User: What is the target?

Reply: It is an SCP2 domain-containing protein from Actinomycetota, possibly just one domain of that protein.

User: Here is the target sequence: MHTTTAIDATSLVLYQHLARRMNHLEEHFRLLGEADMTVAIVVKAPAYTFTVQLVFEELRCEGLDAVTSDEAKLADFQLVGDLASWNAMFDDIVTNGAASGDFTINSLALRGNRISCEGTDPMGLDKFSRFNQTLQDFLDGAAHIDLTRSNV

The starting binder is a nanobody: QVQLVESGGGLVQAGGSLRLSCAASGLTFSIRNVGWFRQAPGKEREFVAAISRNGVTAYADSVKGRFTISRDNSKNTQYLQMNSLKPEDTAVYYCAATLRPGYMSPRRVAYWGQGTQVTVSS

Modelled complex:
Amino acid sequence: MHTTTAIDATSLVLYQHLARRMNHLEEHFRLLGEADMTVAIVVKAPAYTFTVQLVFEELRCEGLDAVTSDEAKLADFQLVGDLASWNAMFDDIVTNGAASGDFTINSLALRGNRISCEGTDPMGLDKFSRFNQTLQDFLDGAAHIDLTRSNV
Amino acid sequence: QVQLVESGGGLVQAGGSLRLSCAASGLTFSIRNVGWFRQAPGKEREFVAAISRNGVTAYADSVKGRFTISRDNSKNTQYLQMNSLKPEDTAVYYCAATLRPGYMSPRRVAYWGQGTQVTVSS
């Protein structure tokens, strides 16, 4: 069922819910393997940019901070996209239970140039290729958010 | 296993410059990011600047354009060049090191220096 309340990709509360969900689903994430990445998600809205840094260790999201765009450069890699591109992924997640086809983070980054995977350290950039499914399953948690609570 | 020692603090007039140094010793290969925090009397310790092992920098908005952080990995030393100093820059400056990439929050700092006083007179 598709609800009328959109996911707010610029809300820290969204990512807090996603982290909480991941951290209660360790056996699900164990099937994907342990992760080790520090990721910045950068959402460019028309009048401002929202940036959140996420720290993935083993089977958990162990860190989450709103950061500036300058601070985000210290992450292993950044995923940079405009609000419409992030909304397209989250709308697909909410509608279909998980991102699919052209709306996975891997597809948006690799084929559509709608999200840019950026970093200056090749060892950090390589982590996107190694752990993108863990990141996608984390983001797919948006399908389980109670949208009647409007501020996610 | 890592010790950080700051130097270069002192008294300077507003508009002046200072250069802080922080030397790391011990098991320095584990260090990912190094940086500076500062704490003014009666205030909480706040982030100033950071630099990654491969030279990526980040700055607090209040110092951007005035402060420059740099790093000499061969000497295990980082530097903070502070220009156009203002009285509100007065604080104890702490060298900090983390073991992970990413934003340097106080909770993620693995090693702190003892601090060096910077005083900017009007």

Where does it sit?

Reply: Its modelled site spans strands around target Thr38, Gln53 and Asp65, a helical stretch from Asp70 to Leu74, and nearby loops. Numbering is sequential along each chain, with no antibody scheme. The structures and binding effects here all come from prediction, so they are plausible estimates rather than measurements.

User: The first step is p.Tyr103Ala, in CDR3. What does it do?

Reply: The tyrosine rests against target Asp65, Val67 and Glu71, and its backbone hydrogen-bonds to Gln53. The mutation is predicted to be helpful and becomes the running best. Alanine keeps all of these except the Asp65 contact, and binder Lys64 gains a salt bridge to target Asp70. The ring may be too bulky for this spot.

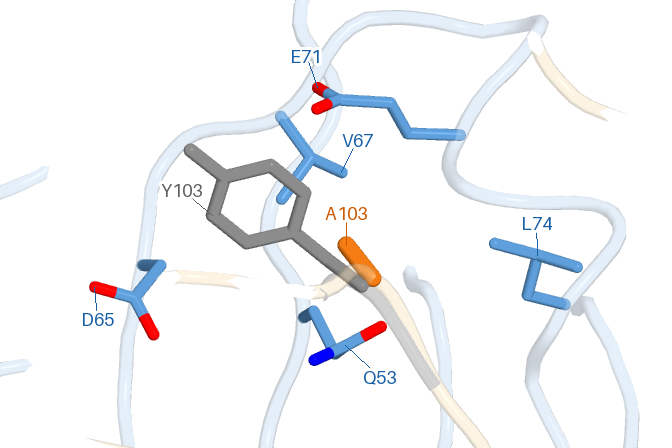
p.Tyr103Ala near target Gln53, Asp65, Val67 and Glu71, with the old side chain gray, the new one orange and target residues blue. Dashes in these pictures mark polar contacts in a single prediction; the description keeps to bonds found in a majority of the models.

User: What about p.Ala58His, in CDR2?

Reply: Ala58 lies against target Asp70 and Leu74. Computed binding goes down sharply, so alanine stays. Histidine touches target Asp70 and Glu71, but binder Tyr59 and Lys64 lose their bonds to Asp70. The ring probably pushes this face of the nanobody off the helix.

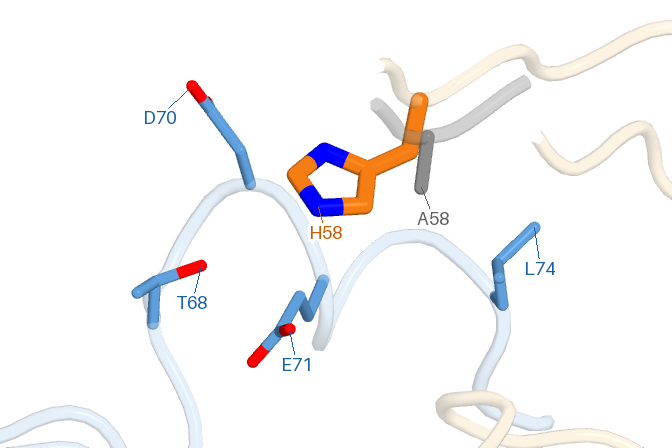
p.Ala58His beside target Asp70, Glu71 and Leu74.

User: And p.Ser105Asp, in CDR3?

Reply: The serine only grazes target Asp65. Predicted binding is greatly reduced, and the mutation is dropped. The new carboxylate sits near that of Asp65, so repulsion between negative charges is the likely cause.

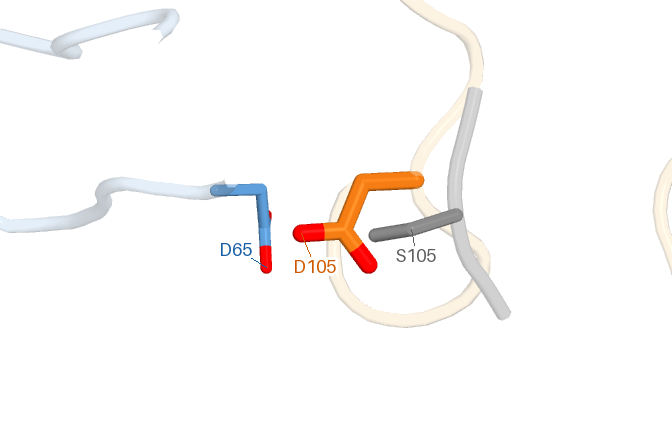
p.Ser105Asp next to target Asp65.

User: How does p.Pro101Ala fare, in the same loop?

Reply: Pro101 contacts target Asp76, with a backbone hydrogen bond to Thr38. The swap is predicted to be harmless but brings no clear gain, so it is not kept. Alanine preserves both interactions and adds target Ala75. Binder Arg32 pairs with target Asp76 while also nearing the like charge of Lys127. Proline's rigidity seems dispensable.

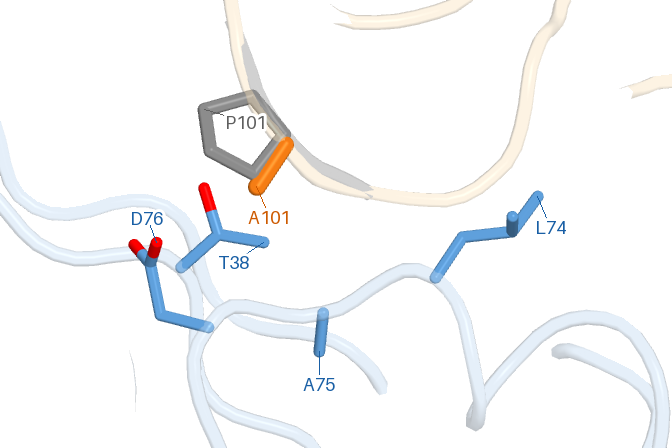
p.Pro101Ala with target Thr38, Ala75 and Asp76.

User: Back at binder position 103, what does p.Ala103Val do?

Reply: The alanine touches target Val67 and Glu71 and bonds to Gln53 through its backbone. Computed binding goes down, and alanine remains. Valine keeps those interactions and also presses on Gln53, so lost contacts do not explain the result. Since alanine beats both tyrosine and valine, a small side chain probably fits best.

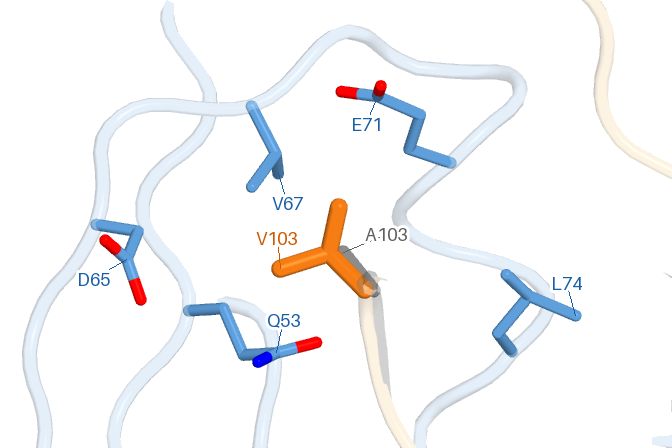
p.Ala103Val among target Gln53, Val67 and Glu71.

User: What happens with p.Val56Gln, in CDR2?

Reply: Val56 leans on target Lys73 and Leu74. Predicted binding is essentially unchanged, as is the running best. Glutamine trades Leu74 for target Thr120, to which binder Asn54 now hydrogen-bonds, while binder Lys64 loses its salt bridge. The gains and losses may cancel.

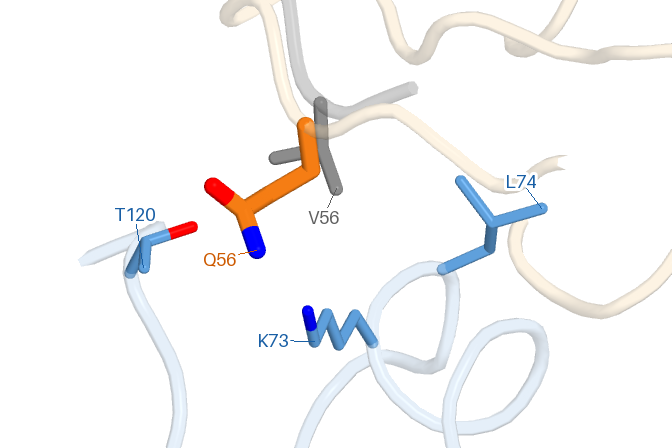
p.Val56Gln near target Lys73, Leu74 and Thr120.

User: What about p.Gly102Ile, in CDR3?

Reply: The glycine makes a backbone-to-backbone hydrogen bond with target Leu74. Predicted binding is improved, making this the running best, with Ala103 carried along. Isoleucine keeps the bond and nestles against target Thr38 and Gln53, probably filling space that glycine leaves empty. Binder Asn33 also gains a hold on target Leu74, although binder Arg107 loses a salt bridge to target Asp65.

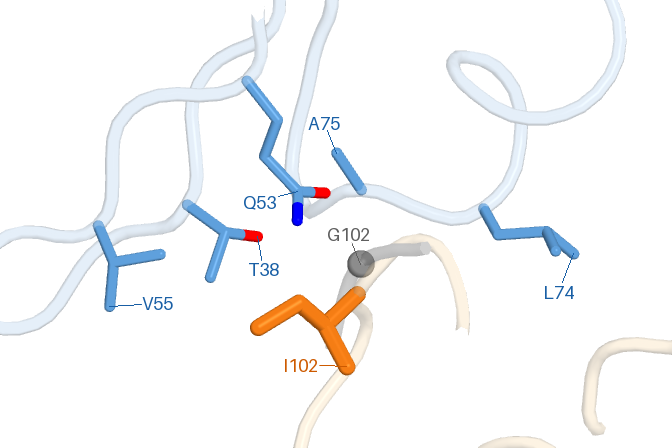
p.Gly102Ile with target Thr38, Gln53, Val55 and Leu74.

User: And p.Arg100Tyr, also in CDR3?

Reply: Arg100 forms salt bridges with target Asp36 and Glu57 and touches Thr38. The mutation is predicted to be very harmful and is set aside. The variant cannot be placed on the target with confidence, so its contacts are unknown. Removing a positive charge from this acidic patch is a plausible cause.

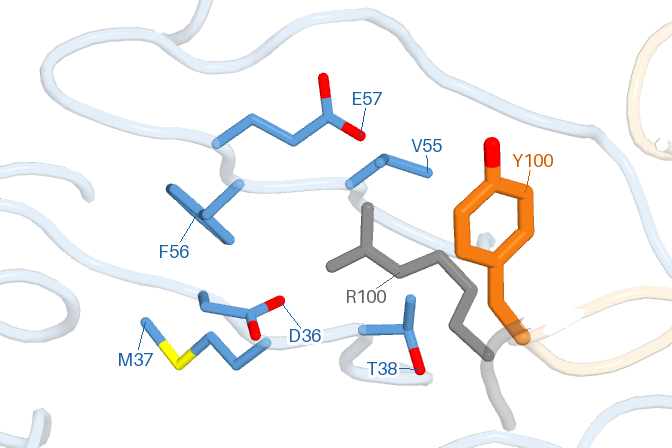
p.Arg100Tyr overlaid on the earlier design's pose, near target Asp36, Thr38 and Glu57.

User: What does p.Arg100Lys do there?

Reply: It replaces the same arginine, paired with target Asp36 and Glu57. Computed binding holds about level, and arginine stays. Lysine keeps only the Glu57 pairing, while binder Arg107 regains its bridge to target Asp65. Taken with the tyrosine result, this suggests that charge matters more than the exact shape.

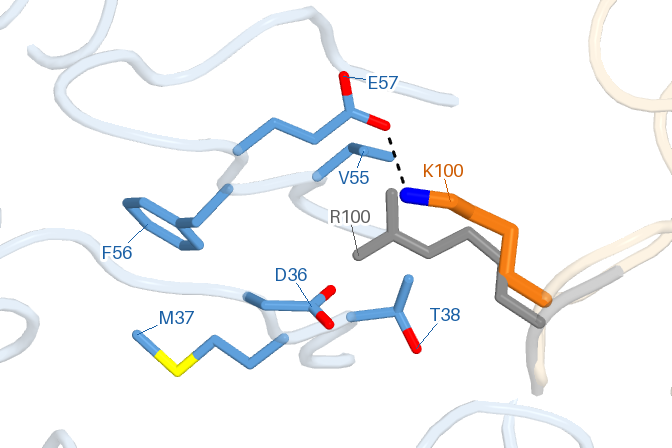
p.Arg100Lys beside target Asp36 and Glu57.

User: How about p.Ile102Glu?

Reply: Ile102 sits against target Thr38 and Gln53, its backbone bonded to Leu74. Predicted binding is reduced, so isoleucine is retained. Glutamate keeps the backbone bond but loses the side-chain packing, and binder Arg108 switches from target Asp65 to Glu57. A charged group probably suits this recess less well than a hydrophobic one.

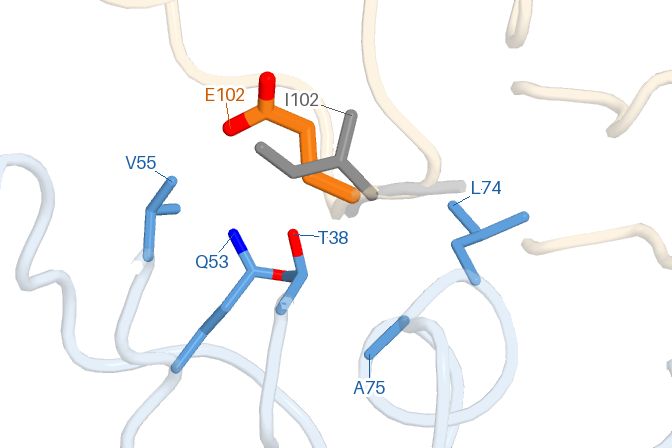
p.Ile102Glu with target Thr38, Gln53 and Leu74.

User: Returning to CDR2, what does p.Ala58Leu do?

Reply: In the running best, Ala58 touches target Asp70, Glu71 and Leu74. Computed binding goes down steeply, and the mutation is discarded. Leucine misses Leu74, and binder Asn33 and Thr57 lose hydrogen bonds to target Leu74 and Lys73, respectively. Like histidine, it seems too large to let the helix sit close.

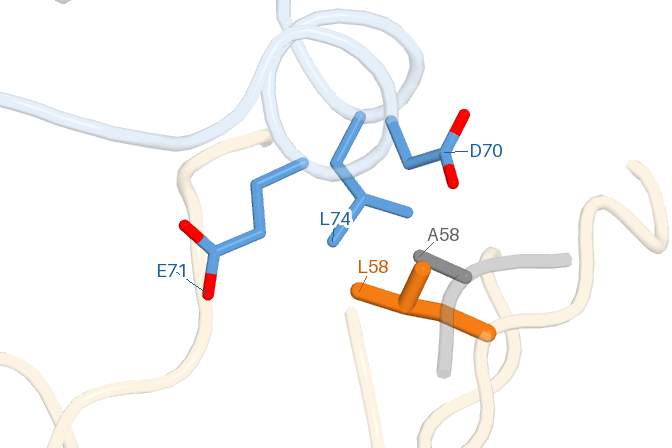
p.Ala58Leu against target Asp70, Glu71 and Leu74.

User: And p.Ala58Gly?

Reply: This removes the methyl group that meets those same target residues. It is predicted to be strongly harmful, so alanine stays. Glycine scarcely reaches target Asp70, and binder Thr57 again loses its bond to target Lys73. Alanine apparently fills a tight gap without crowding it, and may also steady the backbone.

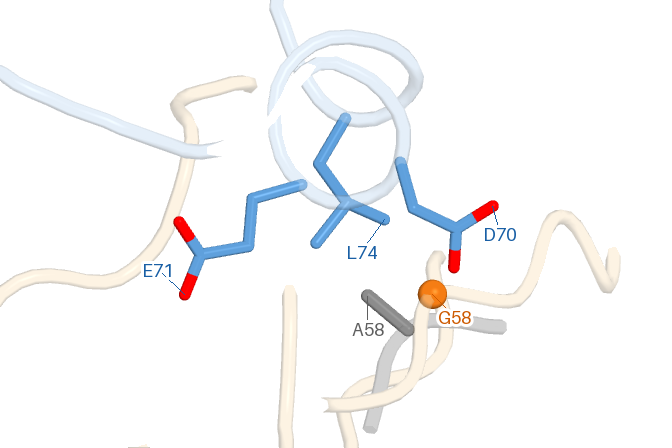
p.Ala58Gly facing target Asp70, Glu71 and Leu74.

User: What happens with p.Pro101Ile?

Reply: The proline touches target Asp76 and has its backbone bond to Thr38. Predicted binding is much reduced, leaving the running best as it is. Isoleucine ends up against target Gly63 instead, and binder Asn33 lets go of target Leu74. Alanine is tolerated here, so the bulky, branched hydrophobic group probably forces the shift in pose.

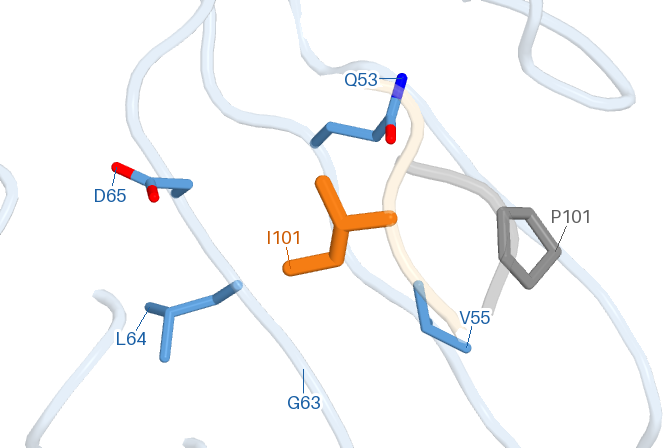
p.Pro101Ile near target Gly63, Leu64 and Asp65, with the old binder laid onto the new pose.

User: What about p.Asn33Met, in CDR1?

Reply: Asn33 rests on target Leu74 and hydrogen-bonds to its backbone. Computed binding goes far down, and asparagine is kept. No reliable pose emerges, so any explanation is tentative, but methionine is longer and lacks the amide that makes that bond.

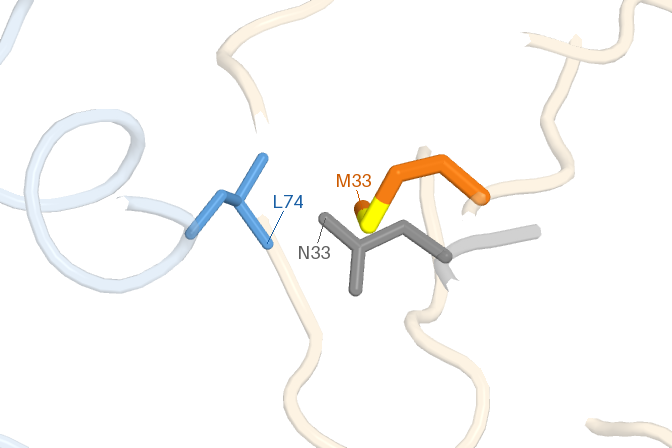
p.Asn33Met beside target Leu74.

User: How does p.Arg108Lys fare, in CDR3?

Reply: Arg108 lies against target Val55 and forms a salt bridge with Asp65. The substitution is predicted to be harmful and is not adopted. Lysine only brushes target Val55, Glu62, Gly63 and Asp65, without the bridge. Arginine's reach and broad, flat tip seem to matter here along with its charge.

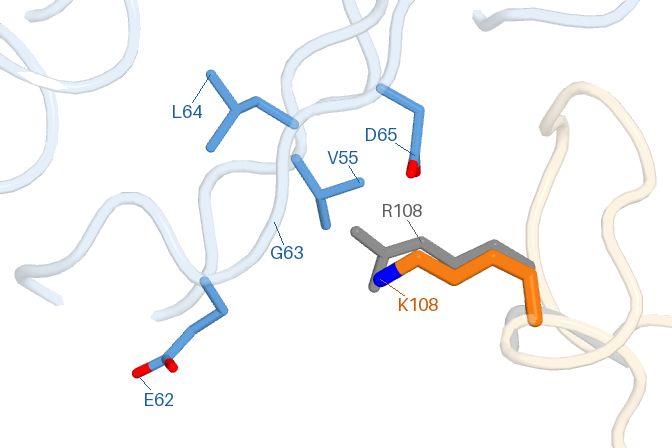
p.Arg108Lys near target Val55, Glu62, Gly63 and Asp65.

User: And p.Pro101Asn?

Reply: Pro101 still has its contact with target Asp76 and its backbone bond to Thr38. Computed binding goes up, and this becomes the running best. Asparagine keeps both, touches target Ala75 and hydrogen-bonds to Asp76 and Asp121, while binder Arg32 gains a salt bridge to target Asp121. The amide likely suits these acidic loops by donating hydrogen bonds, which the alanine and isoleucine side chains cannot do.

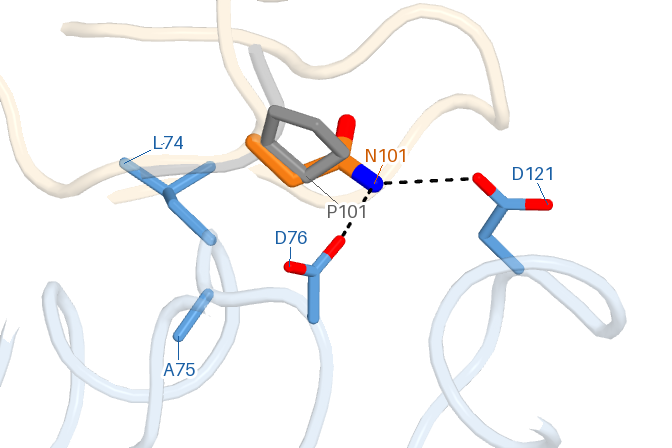
p.Pro101Asn with target Ala75, Asp76 and Asp121.

User: Which design is best overall?

Reply: The one combining p.Tyr103Ala, p.Gly102Ile and p.Pro101Asn, all neighbors in CDR3. Its predicted binding is greatly improved over the start, and its interface is modelled with confidence.

Its sequence is: QVQLVESGGGLVQAGGSLRLSCAASGLTFSIRNVGWFRQAPGKEREFVAAISRNGVTAYADSVKGRFTISRDNSKNTQYLQMNSLKPEDTAVYYCAATLRNIAMSPRRVAYWGQGTQVTVSS

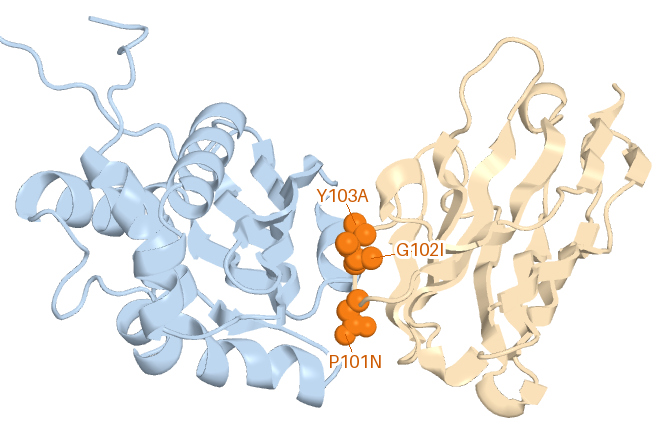
The whole final complex, with the target pale blue, the binder pale orange and the side chains that differ from the start as orange spheres.

User: So what does this target want from a binder?

Reply: The predictions favor a CDR3 whose backbone bonds to target Thr38, Leu74 and Gln53, with side chains matched to each spot. That means a hydrogen-bond donor such as asparagine at binder position 101, facing target Asp76 and Asp121; a hydrophobic isoleucine at 102, against target Thr38; and a small alanine at 103, by target Val67 and Glu71.

They also favor positive charge toward the acidic strands: arginine or lysine at binder position 100, near target Asp36 and Glu57, and arginine at 108, for target Asp65. Along the helix, they prefer binder Asn33 on target Leu74 and alanine at binder position 58, while 56 accepts valine or glutamine.

On the binder, the predictions argue against acidic residues at 102 or 105, tyrosine at 100, isoleucine at 101, methionine at 33, extra bulk at 103, and making 58 either larger or smaller.